Engineer: The target is the bacterial UPF0102 protein GXX51_04460: MTASSKNLGAQGEELAARYLSACGYVILERNYRSPGGEIDIIAQDGAATCFIEVKTRRSLAYGQPGEHITREKRRRIIRSAISYLSKRGAAAATRACRFDVVYVIFDGATPGDEPRIELVRNAFTL

The starting minibinder is: MDEELEKYLKIFQKIIKEEIITSFSLKMEKKDGNTRFYLTVNGKEYEFEVSEKYMQFAKNLLALLYLLFLEEKEEEQ

Structure prediction before any mutation:
């Protein structure tokens, strides 16, 4: 019995976290929730505290890597980032803030049904 | 946690809890080695003072708040 498709997002997030760690990120928190939104992964990459959205997909045909994060989603991520820093990130170690996106794609093209993972650093700014 | 740091963190927590941000202005004054910030959000005025130790962190929070303002101001059309 395979995991239901409802759990695809949870699998994608776990894979994203492992991928980020292999890239040298230090995971600080996962599934951070605040009244104004949520952040999938919060991690340190060098001097930057990174607020990371994980997008899990079954096919590139549905959407392409680098697709826009909606304004509403950016707003919610930014609100949650301020909440996090105001409550948990008060230590003086944070020098920069960045917003990243990880795409986890289960499209069946890779032997063994391995997903493809794409990290986009600085996925949005103004 | 330093009492200075805690004071201005509560200002940021209050701002993001209460309103969609549709106007934003910021003024800074350097005085006796510290920087005093005069922040106005949606017509509400806030003042806080930041020592050099926490200046970069305060700037990060202010930059994020400005970014949030830019994302939110277009809802006031």
């Amino acid at each position: 019995m395979t995991a239901s498709s409802k759990n695809l997002g949870a699998q994608g997030e776990e894979l994203a976290a492992r991928y980020l760690s292999a890239c040298g990120y230090v995971i600080l928190e996962r599934n951070y929730r605040s009244p104004g939104g949520e952040i999938d992964i919060i991690a340190q990459d060098g001097a930057a505290t990174c607020f990371i959205e994980v997008k899990t997909r079954r096919s590139l045909a549905y959407g392409q890597p680098g697709e826009h994060i909606t304004r509403e989603k950016r707003r919610r991520i930014i609100r949650s980032a301020i909440s996090y820093l105001s409550k948990r990130g008060a230590a003086a170690a944070t020098r920069a803030c960045r917003f990243d996106v990880v795409y986890v794609i289960f499209d069946g093209a890779t032997p063994g049904d391995e997903p493809r993972i794409e990290l986009v650093r600085n996925a949005f700014t103004l | 946690m330093d009492e200075e740091l805690e004071k201005y963190l509560k200002i940021f927590q209050k701002i993001i809890k209460e309103e969609i941000i549709t106007s934003f202005s910021l003024k800074m004054e350097k005085k006796d080695g510290n920087t005093r910030f005069y922040l106005t959000v949606n017509g509400k005025e806030y003042e806080f003072e930041v020592s050099e130790k926490y200046m970069q962190f305060a700037k990060n929070l202010l930059a994020l708040l400005y970014l949030l303002f830019l994302e939110e101001k277009e809802e006031e059309q």

Analyst: All structures and binding effects here are computed predictions, not measurements.

Engineer: Does Leu9Tyr + Leu65Ile improve the binder's predicted affinity?

Analyst: No, predicted affinity drops sharply. In the binder's first helix, Tyr9 keeps leucine's contact with target Ser86 and reaches Lys87, but nearby binder Gln13 loses its hydrogen bond to the Ser86 backbone. Position 65, in the second helix, only grazes target Ile82 either way. The bulky ring may disturb its neighbour, though either change could be responsible.

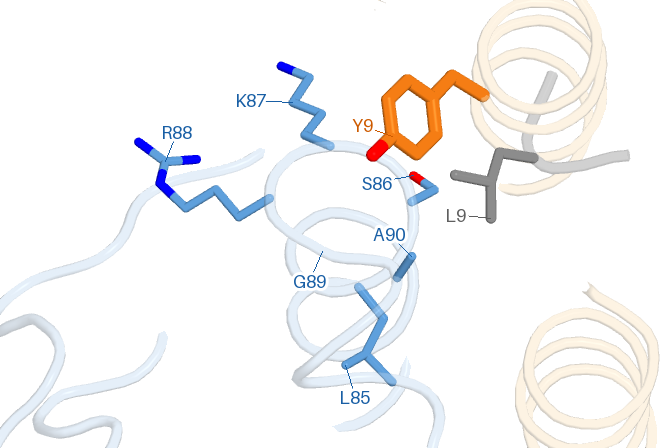
Leu9Tyr near target Ser86 and Lys87, with the old side chain gray, the new one orange and target residues blue. Throughout, dashed lines are the polar contacts of just the one model drawn; some don't hold up in repeat predictions, and the text doesn't count them.

Engineer: Should Leu68Lys + Glu71Met be considered a downgrade from the parent sequence?

Analyst: Yes, a large predicted downgrade. In the parent's second helix, Leu68 lies against target Arg75, Ile78 and Arg79, while Glu71 forms a salt bridge with target Arg74. This design cannot be placed reliably, but adding positive charge and removing negative charge beside arginines is plausibly costly.

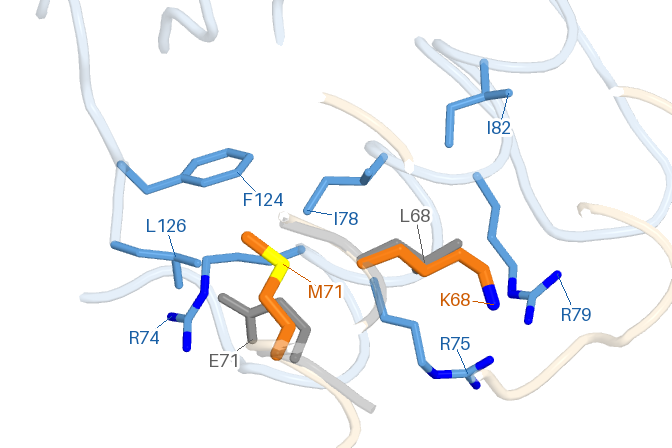
Leu68Lys + Glu71Met overlaid on the parent's pose, near target Arg74, Arg75, Ile78 and Arg79.

Engineer: Glu72Ser + Glu75Asn: keep or toss, binding-wise?

Analyst: Toss; predicted binding worsens. Binder Glu72 forms salt bridges with target Arg75 and Arg79, whereas the short, neutral serine only brushes Arg75. In the binder's tail, Asn75 loses an already marginal contact. The missing salt bridges are the likelier cause.

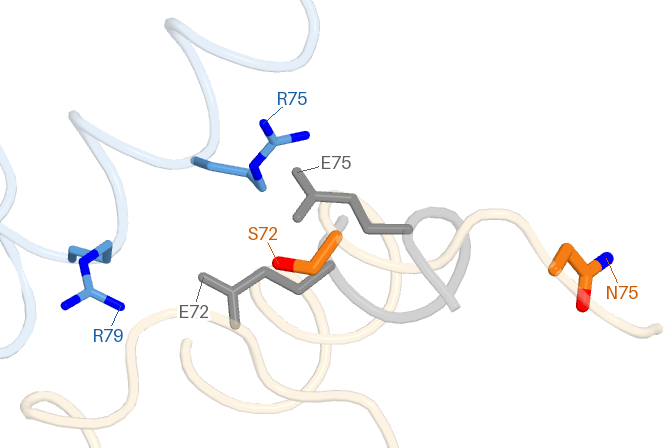
Glu72Ser + Glu75Asn beside target Arg75 and Arg79.

Engineer: Would you expect Phe57His + Glu74Leu to loosen the binder's hold?

Analyst: No, the predicted hold is about the same, so the parent sequence stays. In the second helix, His57 retains phenylalanine's packing against target Leu85 and Gly89, trades Ala90 for Ala93, and hydrogen-bonds to the backbones of Leu85 and Ala93. A different ring seems able to serve here. Binder Glu74 had only a glancing contact with target Arg71 to lose.

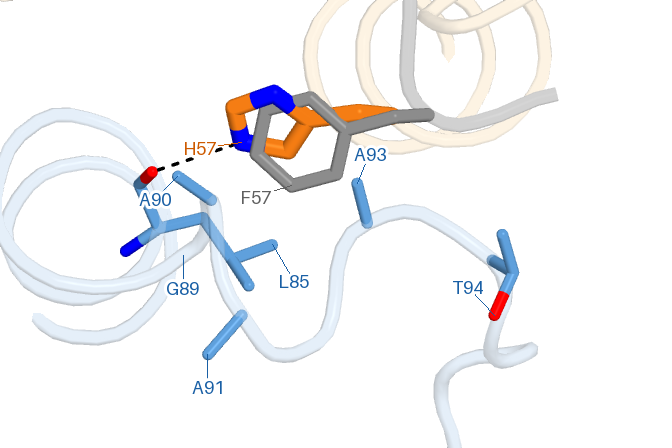
Phe57His among target Leu85, Gly89, Ala90 and Ala93.

Engineer: If we make Ile20Leu + Leu68Ile, do we lose predicted affinity?

Analyst: Yes, modelled affinity falls. Binder loop position 20 skims target Arg79 with either residue. Ile68 still meets target Ile78 and Arg79 but misses Arg75, and binder Glu71 stops packing against target Arg74. Isoleucine branches closer to the backbone than leucine, which may fit this spot less well.

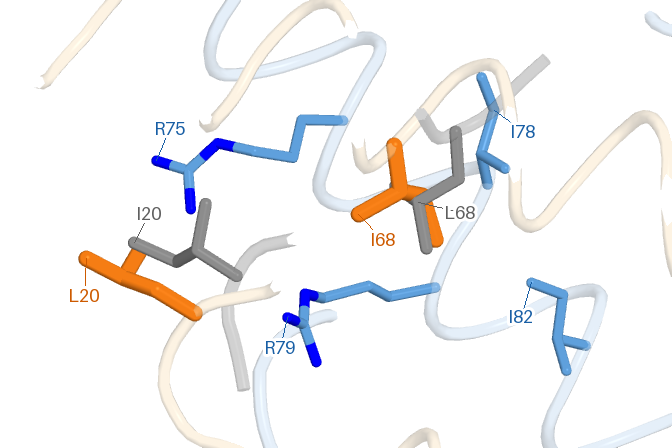
Ile20Leu + Leu68Ile near target Arg75, Ile78 and Arg79.

Engineer: Characterise the effect of Ile16Tyr + Glu71Gln on binding.

Analyst: Unfavourable: predicted binding suffers. In the first helix, Tyr16 keeps contact with target Ile82 and gains packing and hydrogen bonding at Arg79, but leaves Ser83. Binder Gln71 replaces the salt bridge to target Arg74 with a hydrogen bond. Binder Glu72 also loses its bridge to Arg79, and binder Gln13 its bond to target Ser86. Weaker charge pairing may outweigh the new contacts.

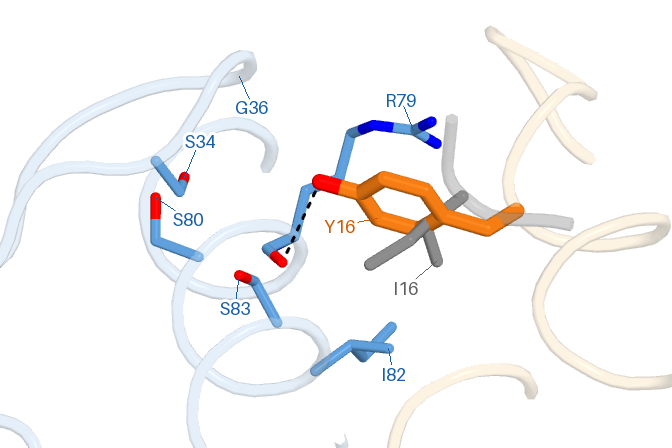
Ile16Tyr beside target Arg79, Ile82 and Ser83.

Engineer: Can you tell me whether Phe57Tyr + Glu72Asp improves modelled affinity?

Analyst: No, it is predicted to drop. Binder Tyr57 makes much the same contacts as the tolerated histidine, including a hydrogen bond to target Leu85's backbone. Suspicion therefore falls on the shorter Asp72, which bridges to target Arg75 but no longer to Arg79. Binder Glu19 loses its backbone bond to Arg79 too.

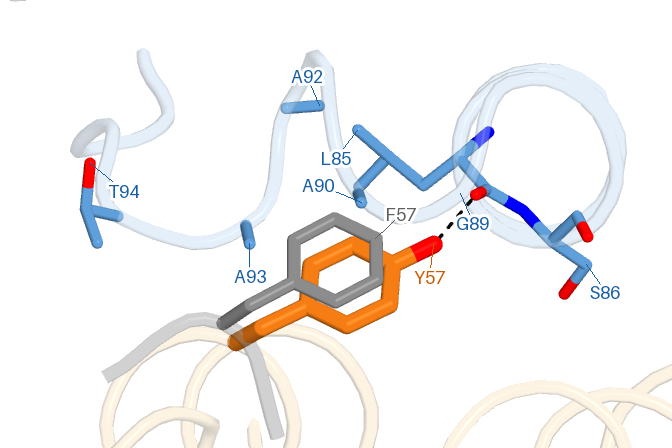
Phe57Tyr near target Leu85, Gly89 and Ala93.

Engineer: Is Gln13Asp + Ile20Asp a downgrade from the parent sequence?

Analyst: Yes, a severe one in the prediction. Binder Asp13 and Asp20 gain salt bridges to target Lys87 and Arg75, respectively, but Gln13's packing and hydrogen bond with target Ser86 vanish. Charged groups must shed water to pair up, so the new bridges may not repay what is lost.

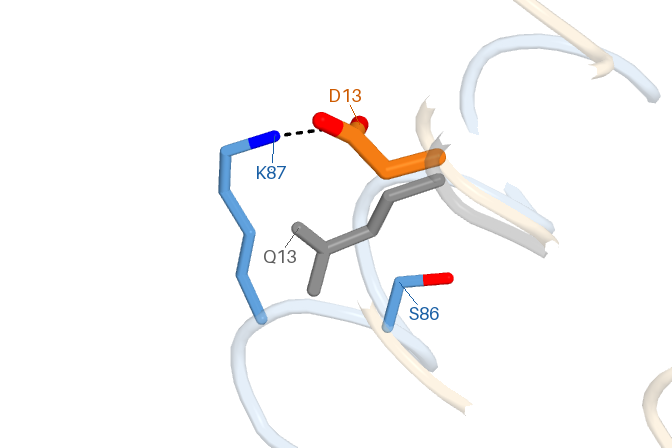
Gln13Asp beside target Ser86 and Lys87.

Engineer: Leu65Pro + Glu71Met: keep or toss?

Analyst: Toss; predicted binding is much worse, and the bound arrangement is uncertain. Binder Leu65 hardly contacts the target, but proline lacks the backbone hydrogen that a helix needs and could distort it. Methionine also cannot supply Glu71's salt bridge to target Arg74. Either could contribute.

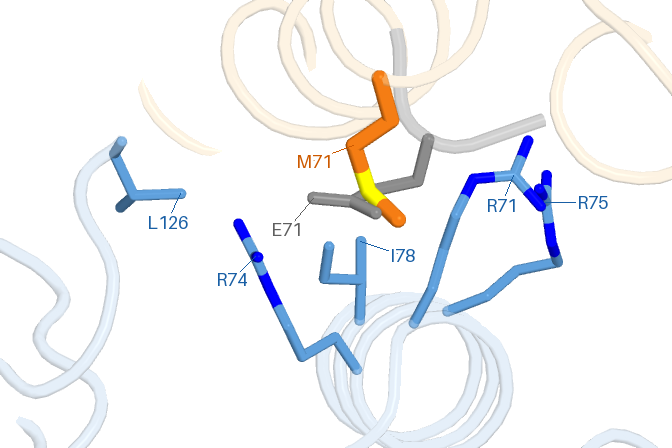
Glu71Met near target Arg71, Arg74 and Arg75.

Engineer: Would you expect Glu71Lys + Glu74Lys to loosen the hold?

Analyst: Yes, the predicted hold loosens greatly. The parent's Glu71 pairs with target Arg74, and its Glu74 sits at the edge of target Arg71. No dependable placement emerges for the lysines, but repulsion from these arginines is a reasonable inference.

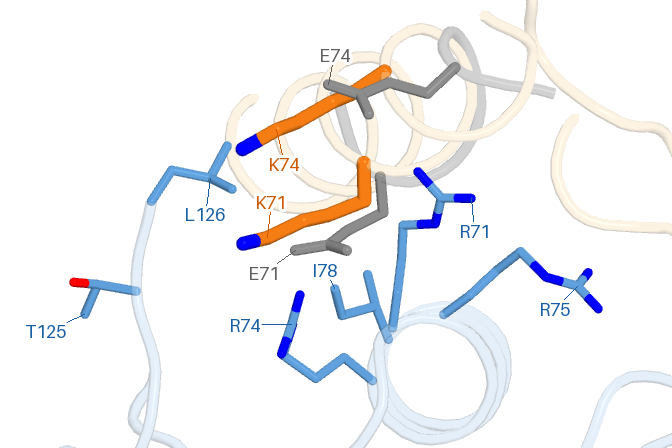
Glu71Lys + Glu74Lys overlaid on the parent's pose, near target Arg71, Arg74 and Arg75.

Engineer: If we make Gln13Arg + Tyr54Phe, do we lose modelled affinity?

Analyst: No, predicted affinity is roughly kept, and the parent sequence stays. Binder Arg13 preserves glutamine's packing against target Ser86 and the hydrogen bond to its backbone. Both side chains are long hydrogen-bond donors, which may explain why they suit this site better than aspartate. Binder loop position 54 makes no consistent contact either way.

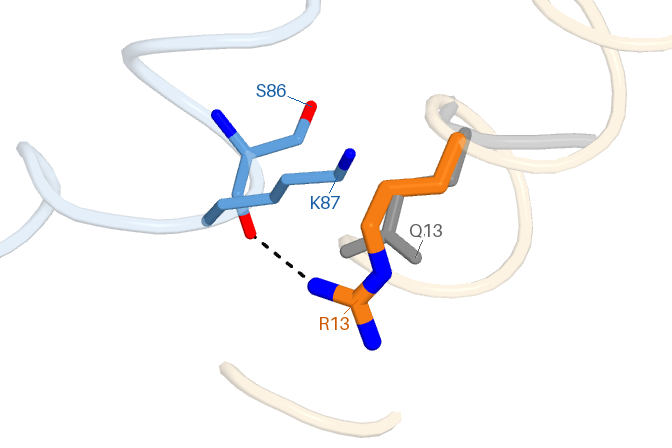
Gln13Arg beside target Ser86 and Lys87.

Engineer: Characterise the effect of Leu61Met + Leu68Arg.

Analyst: Strongly unfavourable: predicted binding suffers badly. In the second helix, Met61 keeps target Leu85 but loses Ile82. Binder Arg68 gives up target Arg75 and Ile78 and brings its positive charge close to Arg79. Binder Ile16 loses its backbone bond to that arginine, and binder Glu72 its bridge to Arg75. Repulsion probably unsettles the whole patch.

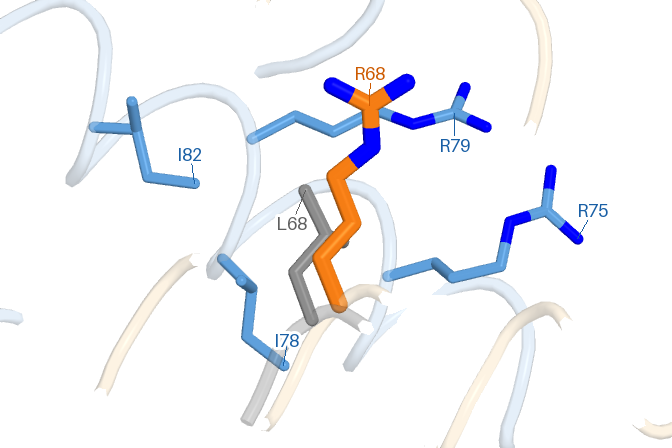
Leu68Arg among target Arg75, Ile78, Arg79 and Ile82.

Engineer: Does Ile20Tyr + Ala63Lys improve predicted affinity?

Analyst: Yes, computed affinity improves, and this design becomes the parent sequence. Where Ile20 only skims target Arg79, Tyr20 rests against Arg75, and aromatic rings pair well with arginine's flat, charged end. Binder Phe57 also gains target Ala92. Position 63, in the second helix, has no stable target contact before or after, so tyrosine is the likelier contributor, though it is not tested alone.

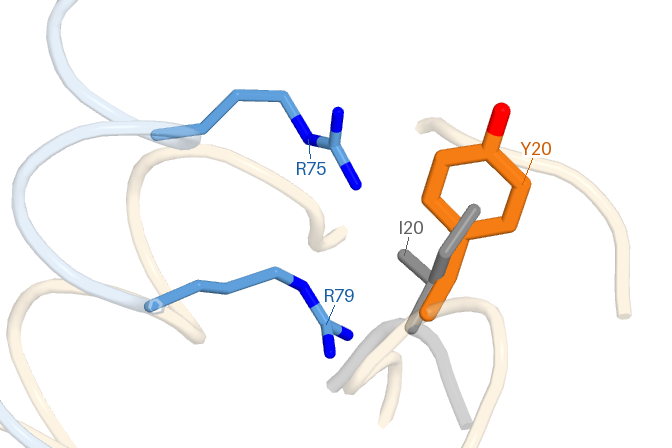
Ile20Tyr beside target Arg75 and Arg79.

Engineer: Should Phe12Ala + Glu72Asp count as a downgrade from this parent sequence?

Analyst: Yes, a large predicted downgrade. Binder Asp72 again bridges to target Arg75 without reaching Arg79. Position 12, in the first helix, touches target Ile82 and Ser86 only lightly with either residue, yet neighbouring binder Gln13 loses its bond to Ser86. Removing the ring may undermine that helix's support and compound the lost bridge.

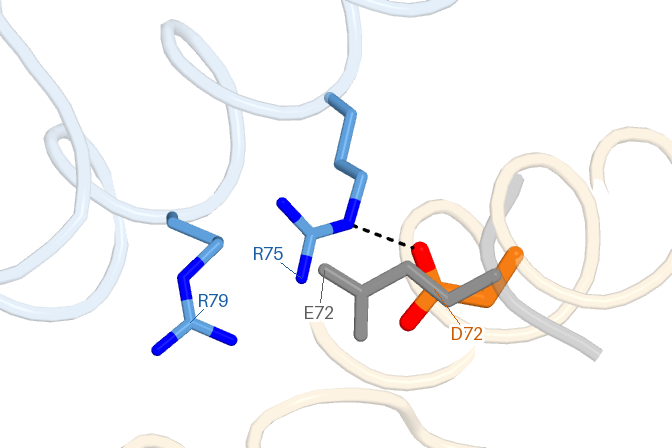
Glu72Asp beside target Arg75 and Arg79.

Engineer: Asn60Ile + Leu67Met: keep or toss, binding-wise?

Analyst: Keep; predicted binding improves, and both changes join the parent sequence. In the second helix, Asn60 contacts target Cys97, whereas Ile60 lies along Thr94, Arg95 and Ala96. Binder Leu67 meets only target Leu126 in the outgoing parent, while flexible Met67 also reaches Ile78, Phe99 and Phe124. Binder Gln56 gains a hydrogen bond to target Arg95's backbone. Broader nonpolar packing probably helps, but the credit cannot be divided.

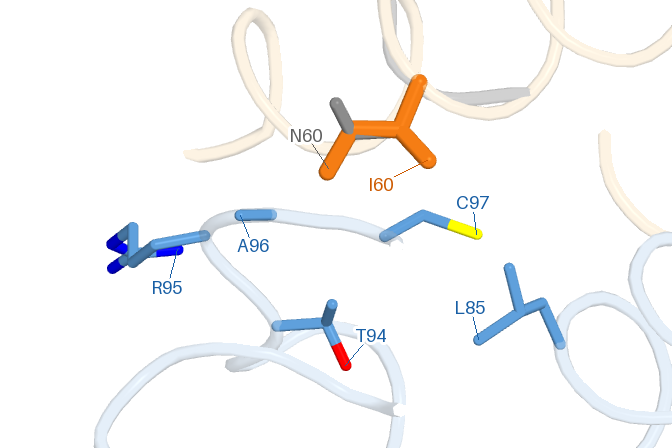
Asn60Ile near target Thr94, Arg95, Ala96 and Cys97.

Engineer: Would you expect Thr40Ser + Phe57Tyr to loosen the hold?

Analyst: No, the modelled hold is essentially unchanged, and neither change is adopted. Binder position 40 lies on a strand without lasting target contact. Tyr57 hydrogen-bonds to the backbones of target Leu85 and Gly89, but it and binder Leu5 and Tyr54 lose contact with target Ala92. The gains and losses may cancel.

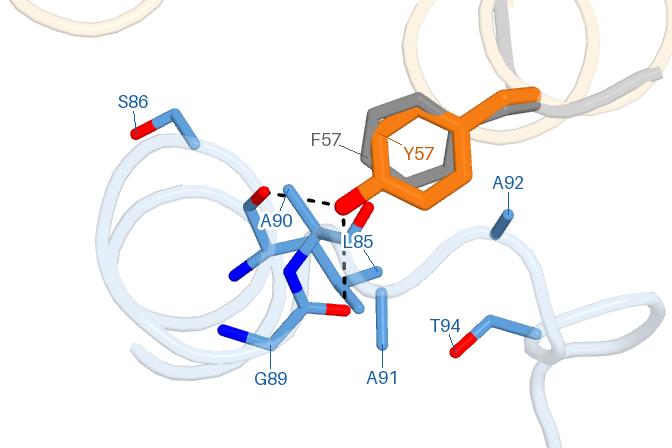
Phe57Tyr among target Leu85, Gly89, Ala92 and Thr94.

Engineer: If we make Leu9Asn + Glu75Ala, do we lose predicted affinity?

Analyst: No, computed affinity holds about level, and the parent sequence stays. Binder Asn9 sits against target Ser86 as leucine does, adding a hydrogen bond to its backbone, while binder Met67 loses target Phe124. The binder's tail position 75 has no regular partner either way, which suggests its charge is dispensable.

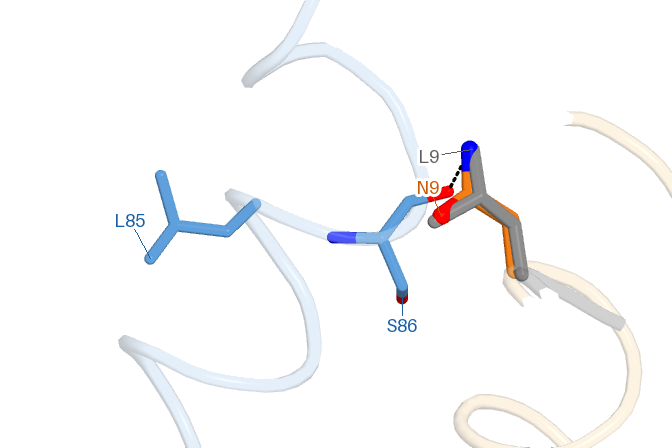
Leu9Asn beside target Leu85 and Ser86.

Engineer: Characterise the effect of Leu68Ile + Leu70Val on binding.

Analyst: Very unfavourable: predicted binding suffers greatly. Binder Ile68 again loses target Arg75 while keeping Ile78, Arg79 and Ile82. Binder Val70 gives up a faint contact with target Leu126, and binder Leu5 and Tyr54 leave target Ala92. The contacts do not fully explain so large a fall, though both new residues also favour helices less than leucine does.

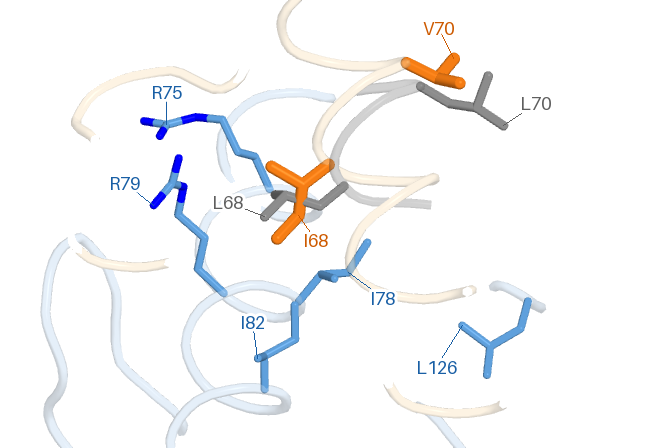
Leu68Ile + Leu70Val near target Arg75, Ile78, Ile82 and Leu126.

Engineer: Can you tell me whether Glu19Asn + Leu68Ile improves modelled affinity?

Analyst: No, predicted affinity drops. In the binder's loop, Glu19's backbone bonds to target Arg75 and Arg79, whereas Asn19 keeps only Arg79. Binder Ile68 also misses Arg75. Every design containing it shares that loss and fares worse, which implicates isoleucine without isolating it.

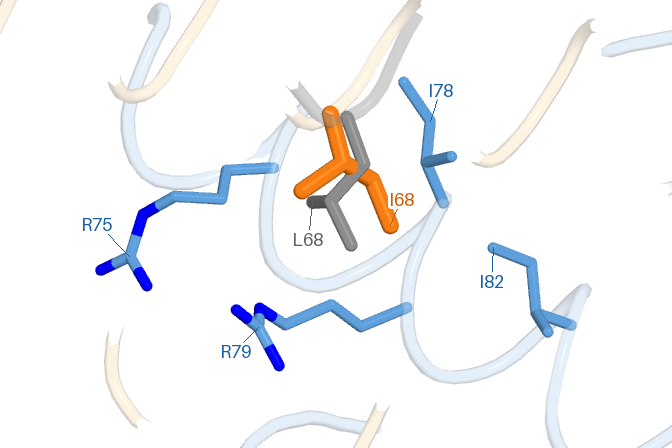
Leu68Ile among target Arg75, Ile78, Arg79 and Ile82.

Engineer: Which design is best overall?

Analyst: The one carrying Ile20Tyr + Asn60Ile + Ala63Lys + Leu67Met. It is predicted to bind far better than the start, with a confidently modelled interface. Its sequence is: MDEELEKYLKIFQKIIKEEYITSFSLKMEKKDGNTRFYLTVNGKEYEFEVSEKYMQFAKILLKLLYMLFLEEKEEEQ

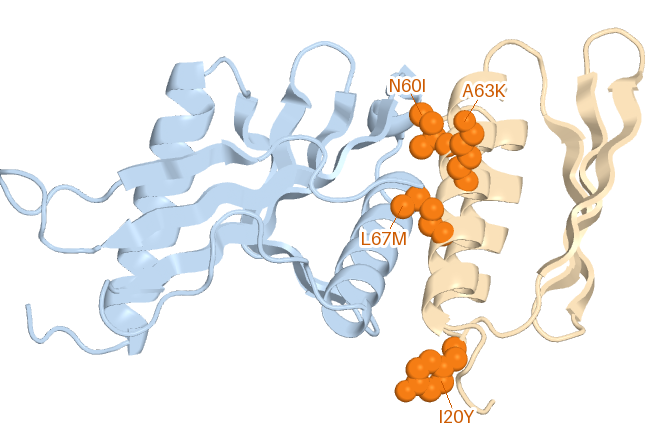
The whole final complex, with the target pale blue, the binder pale orange and side chains that differ from the start as orange spheres.

Engineer: What does this target want from a binder?

Analyst: The predictions favour a helix with a broad nonpolar face and an acidic end. Binder Phe57, Ile60, Leu61, Leu64, Met67 and Leu68 cover the surface around target Ile78, Ile82, Leu85, Ala96 and Phe99. Binder Glu71 and Glu72 pair with target Arg74, Arg75 and Arg79, supported by the backbone of binder residues 16, 18 and 19 and an aromatic ring at 20. Binder position 13 seems to need a long hydrogen-bond donor for target Ser86, while 57 accepts several rings.

Because the changes come in pairs, individual preferences remain inferences. Still, the predictions argue against positive charge at binder 68 or 71, neutralising Glu71 or Glu72, shortening Glu72, replacing Leu68 with isoleucine, and putting proline in the second helix. They favour extending the packing while preserving the contacts with the target's arginines.